# Refining a minibinder against alpha-L-rhamnosidase

The target is an alpha-L-rhamnosidase from Gammaproteobacteria, and the sequence used here may be one domain of the enzyme. The site is a mostly helical surface that mixes aromatic, aliphatic and charged side chains.

Target sequence: MRDSDDWWVFIDWQAELNKQASAQGVLIYCLQRALWLAQRFEPQRVPDYTATLWQLKEAALHHLWDNDRQVFISGAVRQVSWASQIWLVLAEVGTAGQRQALMRRLQQQPPAIAMNTPYLRHHHIVALLQSGLREEAVAEIKAYWGRWSPTAPTPSGKFSTPNILTFPVWQ

Starting minibinder, 76 residues: QSLRSIFSKNSRKYRAARLALSFLKDSISSPNVKDDIPELKELLLQEEDEDEAVVVAKEVARLLYFIVEFKDFKDS

Computed backbone of the complex, before any changes:
Amino acid sequence: MRDSDDWWVFIDWQAELNKQASAQGVLIYCLQRALWLAQRFEPQRVPDYTATLWQLKEAALHHLWDNDRQVFISGAVRQVSWASQIWLVLAEVGTAGQRQALMRRLQQQPPAIAMNTPYLRHHHIVALLQSGLREEAVAEIKAYWGRWSPTAPTPSGKFSTPNILTFPVWQ
Amino acid sequence: QSLRSIFSKNSRKYRAARLALSFLKDSISSPNVKDDIPELKELLLQEEDEDEAVVVAKEVARLLYFIVEFKDFKDS
């Protein structure tokens, strides 16, 4: 098997991260993208994918949403992480209003388990945009990419290049 | 259909999209799909044209590999 480490890592490199909720979000998001393909190239799959997608979103909301804390939780330890919130928002779990409220609240009270990679920060920005939080997305871009200056000498900063302009190569 | 006609000009792209959809279905319902994902990755990595369908198929293939590697991620 030929692998690139960058090709096969797409949640986050965080040692304490519980991945149950974020992986569920990745699965649902993957099915959403597959539904997009099916709508264009294999319409006979659309009813099955649509039904499966609905069932997975309902199960994710029922099992992973903590209504008292108003966030998604992960695993038996009920961990709260940026990865879990970002991926379940990208998966469109919950209503648009619920997702927007969640993302806005997390800007003020960040999860204890932080983001550690440009890959996850890219998806954070996408989730903000998807939730209609354009000002917050711009602020995040400036905060992350503002450390990179075209006029200052930079060595070869591995993840300091703007994600918007140069999406990390996952090949 | 007209979309099918467009993609038959680029038959490798059409095959990649169908293969990605097939692997997704197999991943949801079958434990053996992990052995086939590297072949899908190789096929898609050879595709240099970045039309929207190829981009989405590559995204699906990459996410499938992640999903298969995490045993605890199986559907509830």

All structures and effects on binding described here come from computational prediction, with no laboratory measurement behind them. Each round makes substitutions in the incumbent, the best binder so far, and compares the variant with it.

## Round 1

The substitutions are alanine 17 to leucine, lysine 41 to serine, glutamate 69 to arginine and aspartate 75 to serine. The starting binder has no reliable placement on the target, so its contacts are unknown.

Predicted binding is about flat. The variant cannot be placed either, and the starting design remains the incumbent.

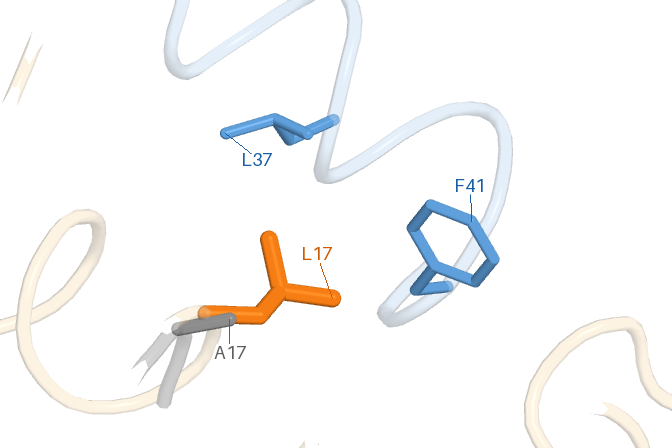
Binder alanine 17 (gray) to leucine (orange), with target Leu37 and Phe41 in blue. Dashes in these pictures mark polar contacts in a single prediction; only those that persist from model to model count as bonds in the text.

## Round 2

The substitution is lysine 13 to arginine, again with no known contacts beforehand.

What it produces is far tighter predicted binding. The binder now adopts a credible pose, with its Arg13 against target Phe41. Lysine and arginine are both positive, so the gain probably comes from arginine's flat guanidinium group, which suits an aromatic ring. This variant becomes the incumbent.

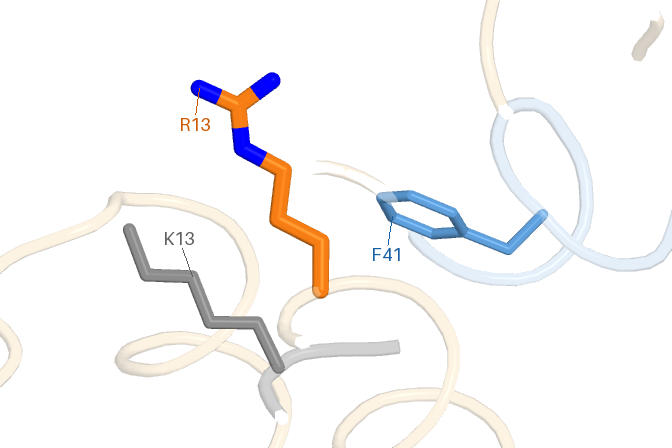
Lysine 13 to arginine beside target Phe41, with the old binder overlaid on the new pose.

## Round 3

This round changes phenylalanine 66 to methionine and phenylalanine 70 to tyrosine. The first phenylalanine touches target Trp170, and the second touches target Leu17, Lys19 and Ala23.

The predicted effect on binding is positive, and both substitutions are kept. Binder Met66 lies against target Val26 and Tyr119, while binder Tyr70 retains target Ala23. Flexible methionine may fit where a rigid ring cannot, though either change could explain the gain.

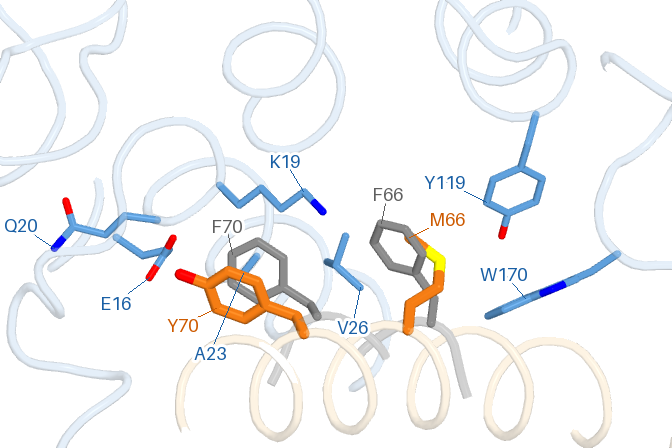
Phenylalanine 66 to methionine and phenylalanine 70 to tyrosine, near target Lys19, Ala23, Val26, Tyr119 and Trp170.

## Round 4

The substitution is leucine 63 to valine, in the binder's third helix. The leucine nestles among target Val26, Tyr29, Cys30 and Trp87.

Binding afterward is greatly reduced, according to the prediction, and the incumbent stays. No dependable pose remains. Valine is shorter and less suited to helices, so it probably fails to fill this hydrophobic patch.

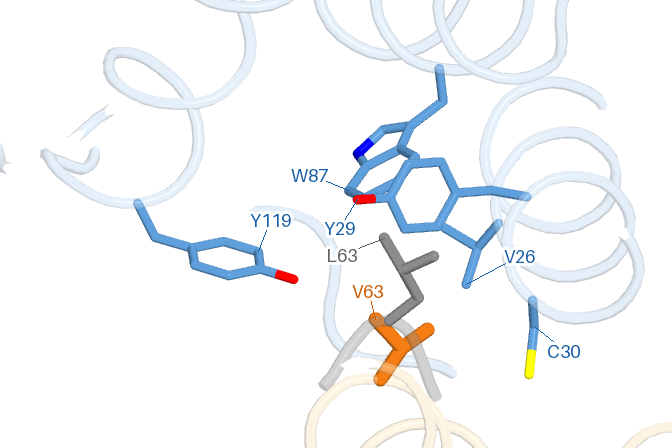
Leucine 63 to valine among target Val26, Tyr29, Cys30 and Trp87.

## Round 5

This round changes tyrosine 14 to lysine and alanine 17 to threonine, in the first helix. Both original residues rest on target Phe41.

The thing to know about this pair is that it greatly weakens the modelled interaction, so it is dropped. Binder Lys14 only grazes target Phe41, while binder Thr17 meets that ring and target Leu37. The binder moves, and its Leu21 leaves target Leu37 for Tyr49, forming a backbone hydrogen bond. Threonine may crowd a spot sized for alanine, but its effect is not isolated.

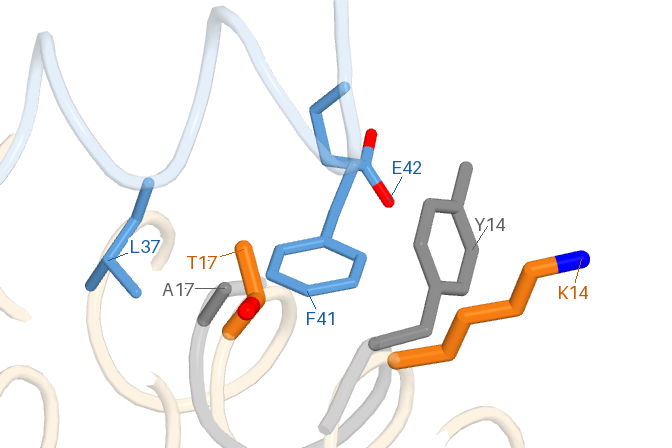
Alanine 17 to threonine and tyrosine 14 to lysine near target Leu37, Phe41 and Glu42, with the old binder overlaid on the new pose.

## Round 6

The substitutions are serine 29 to asparagine, leucine 44 to phenylalanine, arginine 62 to phenylalanine and isoleucine 67 to leucine. The first two positions make no lasting contact. Binder Arg62 touches target Trp170, and binder Ile67 touches target Val26 and Leu27.

The variant behaves as a compromised binder in the prediction and is discarded. Both phenylalanines reach target Ile164 and Trp170, and binder Leu67 keeps the isoleucine's partners. However, binder Glu59, Leu63 and Met66 lose their packing against target Arg33, Trp87 and Val26, respectively. The added contacts may come at the expense of the third helix's fit.

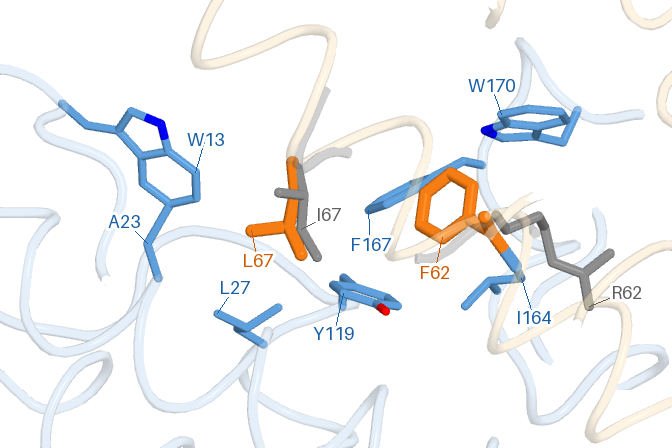
Isoleucine 67 to leucine and arginine 62 to phenylalanine, near target Leu27, Ile164, Phe167 and Trp170.

## Round 7

This round changes leucine 44 to lysine and glutamate 69 to glutamine. The leucine has no consistent target partner, and the glutamate just brushes target Trp170.

Predicted binding is sharply down against the incumbent, which stays. The variant has no reliable pose, a loss that such sparse contacts do not explain.

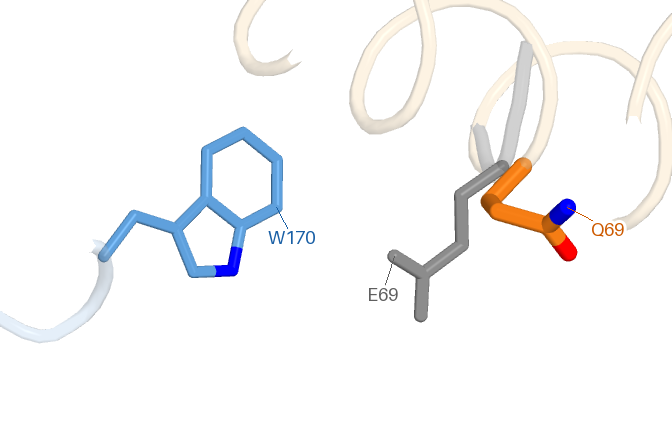
Glutamate 69 to glutamine near target Trp170, with the variant overlaid on the earlier pose.

## Round 8

The substitutions are arginine 13 to tryptophan, tyrosine 14 to valine, valine 60 to leucine and methionine 66 to asparagine. The first two positions touch target Phe41, the third target Arg33 and Ala34, and the fourth target Val26 and Tyr119.

What they produce is far weaker predicted binding, and none is kept. The binder can no longer be placed with confidence. Several packing sites change at once, so no single substitution can be blamed.

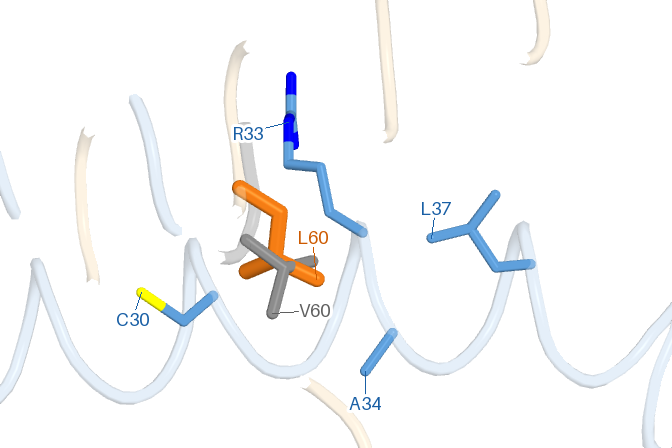
Valine 60 to leucine beside target Cys30, Arg33, Ala34 and Leu37.

## Round 9

The substitution is arginine 13 to leucine. The arginine lies against target Phe41.

The computed effect on binding is strongly negative, so arginine stays. Binder Leu13 finds no stable partner, the pose changes, and binder Leu24 trades target Tyr49 for Cys30. Together with round 2, this suggests that neither hydrophobicity nor positive charge alone replaces the guanidinium group.

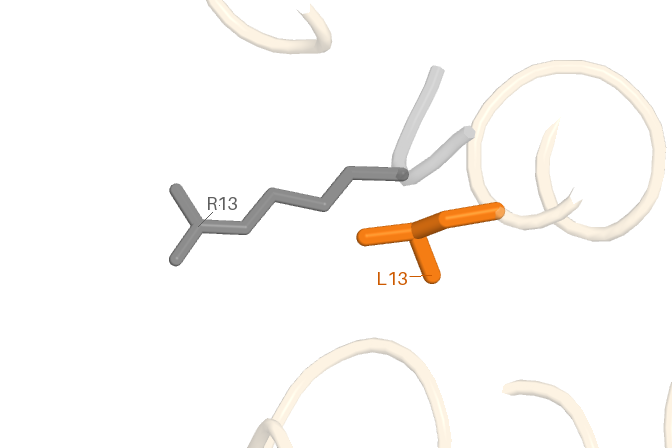
Arginine 13 to leucine, with the old binder overlaid on the new pose and no target residue close enough to draw.

## Round 10

This round changes proline 31 to valine and methionine 66 to valine. The proline sits in a loop without regular target contact, and the methionine touches target Val26 and Tyr119.

Binding after these changes is predicted to be much reduced, and both are dropped. The binder repositions, with its Val31 unengaged and its Val66 only skimming target Val9, Phe10 and Val26. Valine may lack methionine's reach, although removing proline could also loosen the loop.

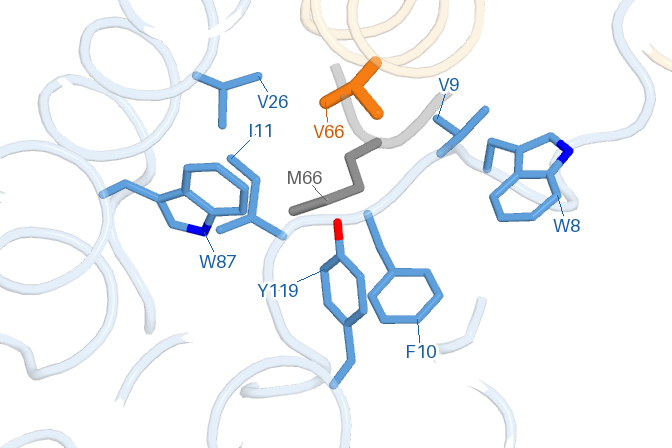
Methionine 66 to valine near target Val9, Phe10, Val26 and Tyr119.

## Round 11

The substitution is leucine 24 to lysine, in the first helix. The leucine leans on target Tyr49.

The point to note is that this severely weakens the predicted interaction, leaving the incumbent in place. No convincing pose survives. A charged amine is probably costly where a nonpolar side chain had covered the ring.

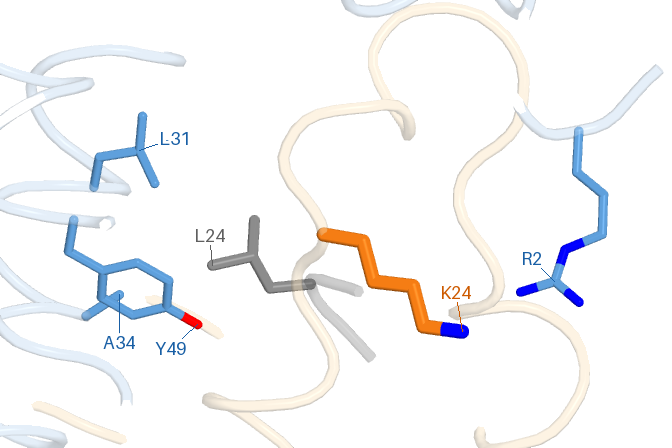
Leucine 24 to lysine near target Leu31, Ala34 and Tyr49, with the variant overlaid on the earlier pose.

## Round 12

This round changes leucine 21 to arginine and glutamate 52 to tyrosine. The leucine sits among target Ala34, Leu37, Ala38, Glu42 and Arg45, and the glutamate rests on target Trp36.

The variant is modelled as a badly compromised binder and is set aside. It has no trustworthy placement. Arginine may fit poorly in a partly hydrophobic niche beside target Arg45, but the tyrosine could also contribute.

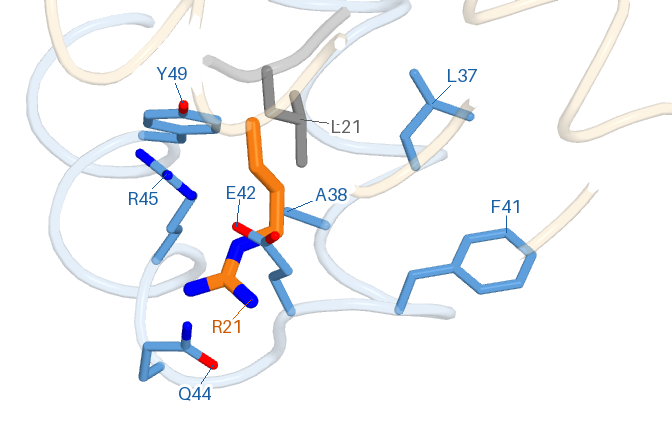
Leucine 21 to arginine near target Leu37, Ala38, Glu42 and Arg45, with the variant overlaid on the earlier pose.

## Round 13

The substitutions are tyrosine 14 to lysine, arginine 18 to glutamate, serine 27 to phenylalanine and lysine 74 to valine. Binder Tyr14 touches target Phe41, and binder Arg18 forms a salt bridge with target Glu42. Binder Ser27 has no steady partner, and binder Lys74 touches target Gln14.

Predicted binding is up, and all four enter the incumbent. In an adjusted pose, binder Phe27 meets target Leu27, and binder Val60 gains target Cys30. Binder Val74 settles against target Gln24, Ala59, His63 and Leu64, with a backbone hydrogen bond to that glutamine. The new packing plausibly outweighs the lost salt bridge and tyrosine contact, though individual contributions are unknown. Since binder Lys14 is tolerated here, threonine becomes the likelier cause of the loss in round 5.

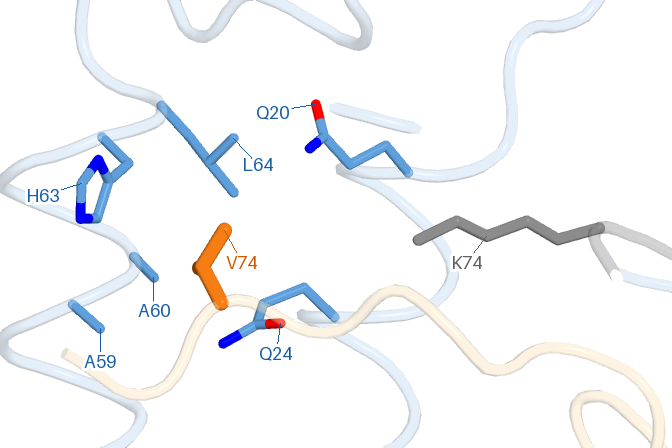
Lysine 74 to valine near target Gln24, Ala59, His63 and Leu64, with the old binder overlaid on the new pose.

## Round 14

This round changes lysine 25 to isoleucine and glutamate 47 to glutamine. The lysine lies against target Arg45, and the glutamate occupies a loop with no lasting target contact.

What the pair produces is much weaker computed binding, so neither is kept. Binder Ile25 touches target Arg45 and Tyr49, but the pose moves. Binder Ala53 and Ala57 lose target Trp36 and Leu37, respectively, and binder Glu18 approaches target Glu42, where the like charges may repel.

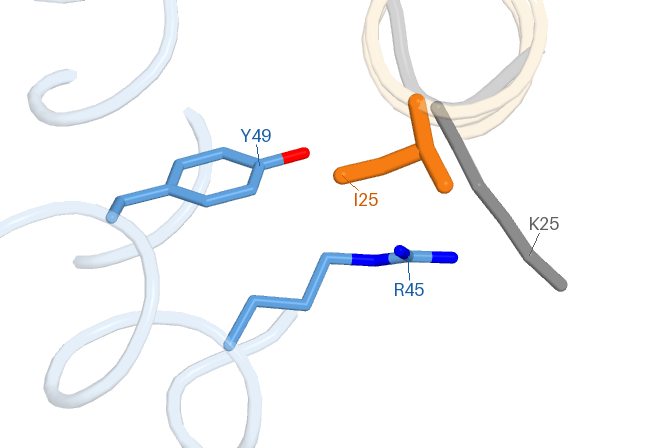
Lysine 25 to isoleucine beside target Arg45 and Tyr49.

## Round 15

The substitution is isoleucine 67 to leucine. The isoleucine contacts target Ala23, Val26 and Leu27.

The predicted effect on binding is roughly neutral, and the incumbent stays. Leucine keeps the same partners despite a change in pose, so this patch appears to accept either isomer. The loss in round 6 therefore probably arises from the other substitutions made there.

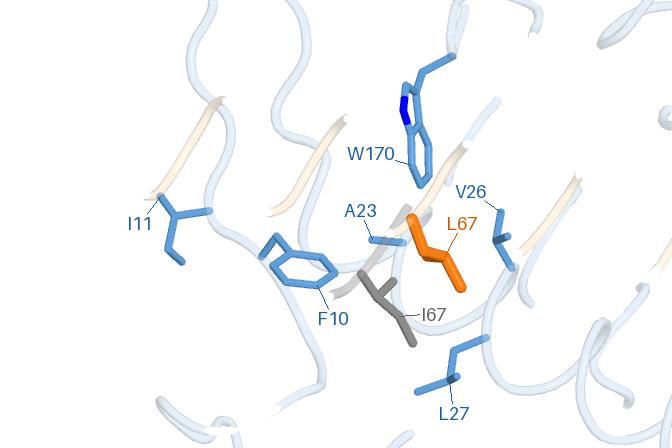
Isoleucine 67 to leucine beside target Ala23, Val26 and Leu27.

## Round 16

The substitution is glutamate 47 to glutamine, this time alone. The glutamate has no regular target partner.

Binding afterward is expected to be greatly reduced, and glutamate is retained. Glutamine makes no steady contact either, yet the binder shifts and again brings its Glu18 near target Glu42. Local contacts do not explain this, and an indirect effect on loop shape or charge balance is possible. This substitution could account for round 14 without any harm from the isoleucine.

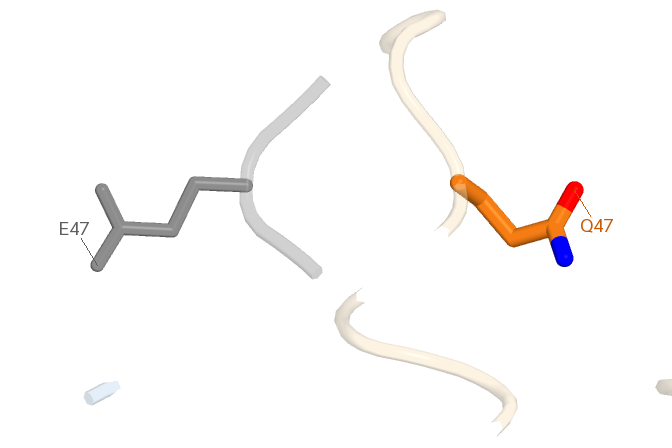
Glutamate 47 to glutamine, with the old binder overlaid on the new pose and no target residue close enough to draw.

## Round 17

The substitutions are leucine 21 to glutamine, leucine 44 to methionine, leucine 45 to serine and aspartate 75 to glutamine. Binder Leu21 fills the niche around target Ala34, Leu37 and Ala38, and binder Leu44 now touches target Trp7. Binder Leu45 has no consistent partner, and binder Asp75 makes a backbone hydrogen bond with target Gln55.

The thing to know about this set is that it greatly weakens the predicted interaction, so it is rejected. In a displaced pose, binder Gln21 hydrogen bonds to the backbone of target Ala34 but loses target Leu37 and Ala38. The other substituted positions hold no stable contacts. Lost hydrophobic packing is a likely cause, though no substitution is isolated.

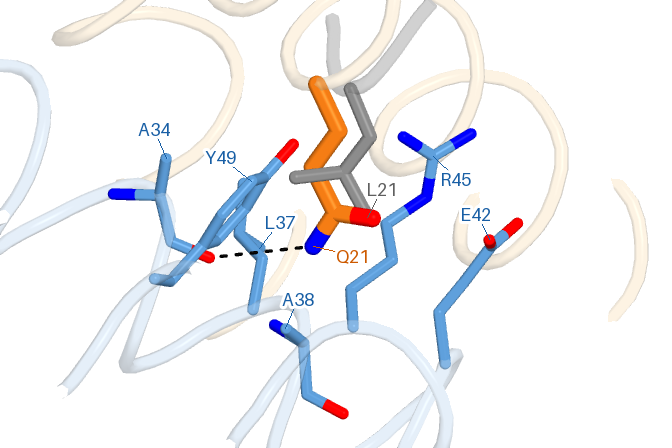
Leucine 21 to glutamine among target Ala34, Leu37, Ala38, Glu42, Arg45 and Tyr49.

## The resulting design

The best design is the incumbent from round 13. It carries Arg13 from round 2, Met66 and Tyr70 from round 3, and Lys14, Glu18, Phe27 and Val74 from round 13. Its interface is confidently modelled, and its predicted binding is far better than that of the start.

Final sequence: QSLRSIFSKNSRRKRAAELALSFLKDFISSPNVKDDIPELKELLLQEEDEDEAVVVAKEVARLLYMIVEYKDFVDS

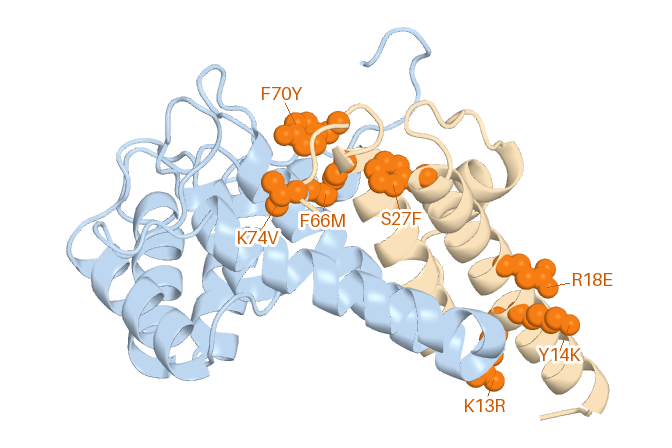
The final complex, with the target pale blue, the binder pale orange and side chains that differ from the start as orange spheres.

## What this target wants from a binder

On the binder's first helix, the predictions favor arginine at 13 against target Phe41 and leucine at 24 against target Tyr49. With less direct support, they favor a small residue at 17 and leucine at 21, in the niche around target Leu37.

On the third helix, they favor nonpolar side chains with enough reach. Binder Leu63 fills the patch of target Val26, Tyr29, Cys30 and Trp87, binder Met66 extends to target Tyr119, and position 67 takes isoleucine or leucine. Alongside them, binder Glu59 forms a salt bridge with target Arg33 and a hydrogen bond with target Tyr29, though no round tests it. Binder Phe27, Tyr70 and Val74 extend the packing to target Leu27, Ala23 and Leu64, respectively, but each is supported only as part of a group.

The predictions argue against shortening binder positions 63 and probably 66, placing a charge at 24, or placing a charged or polar residue at 21. They also disfavor replacing binder Glu47 with glutamine, even though it makes no steady contact, and gaining peripheral contacts at the cost of the third helix's packing.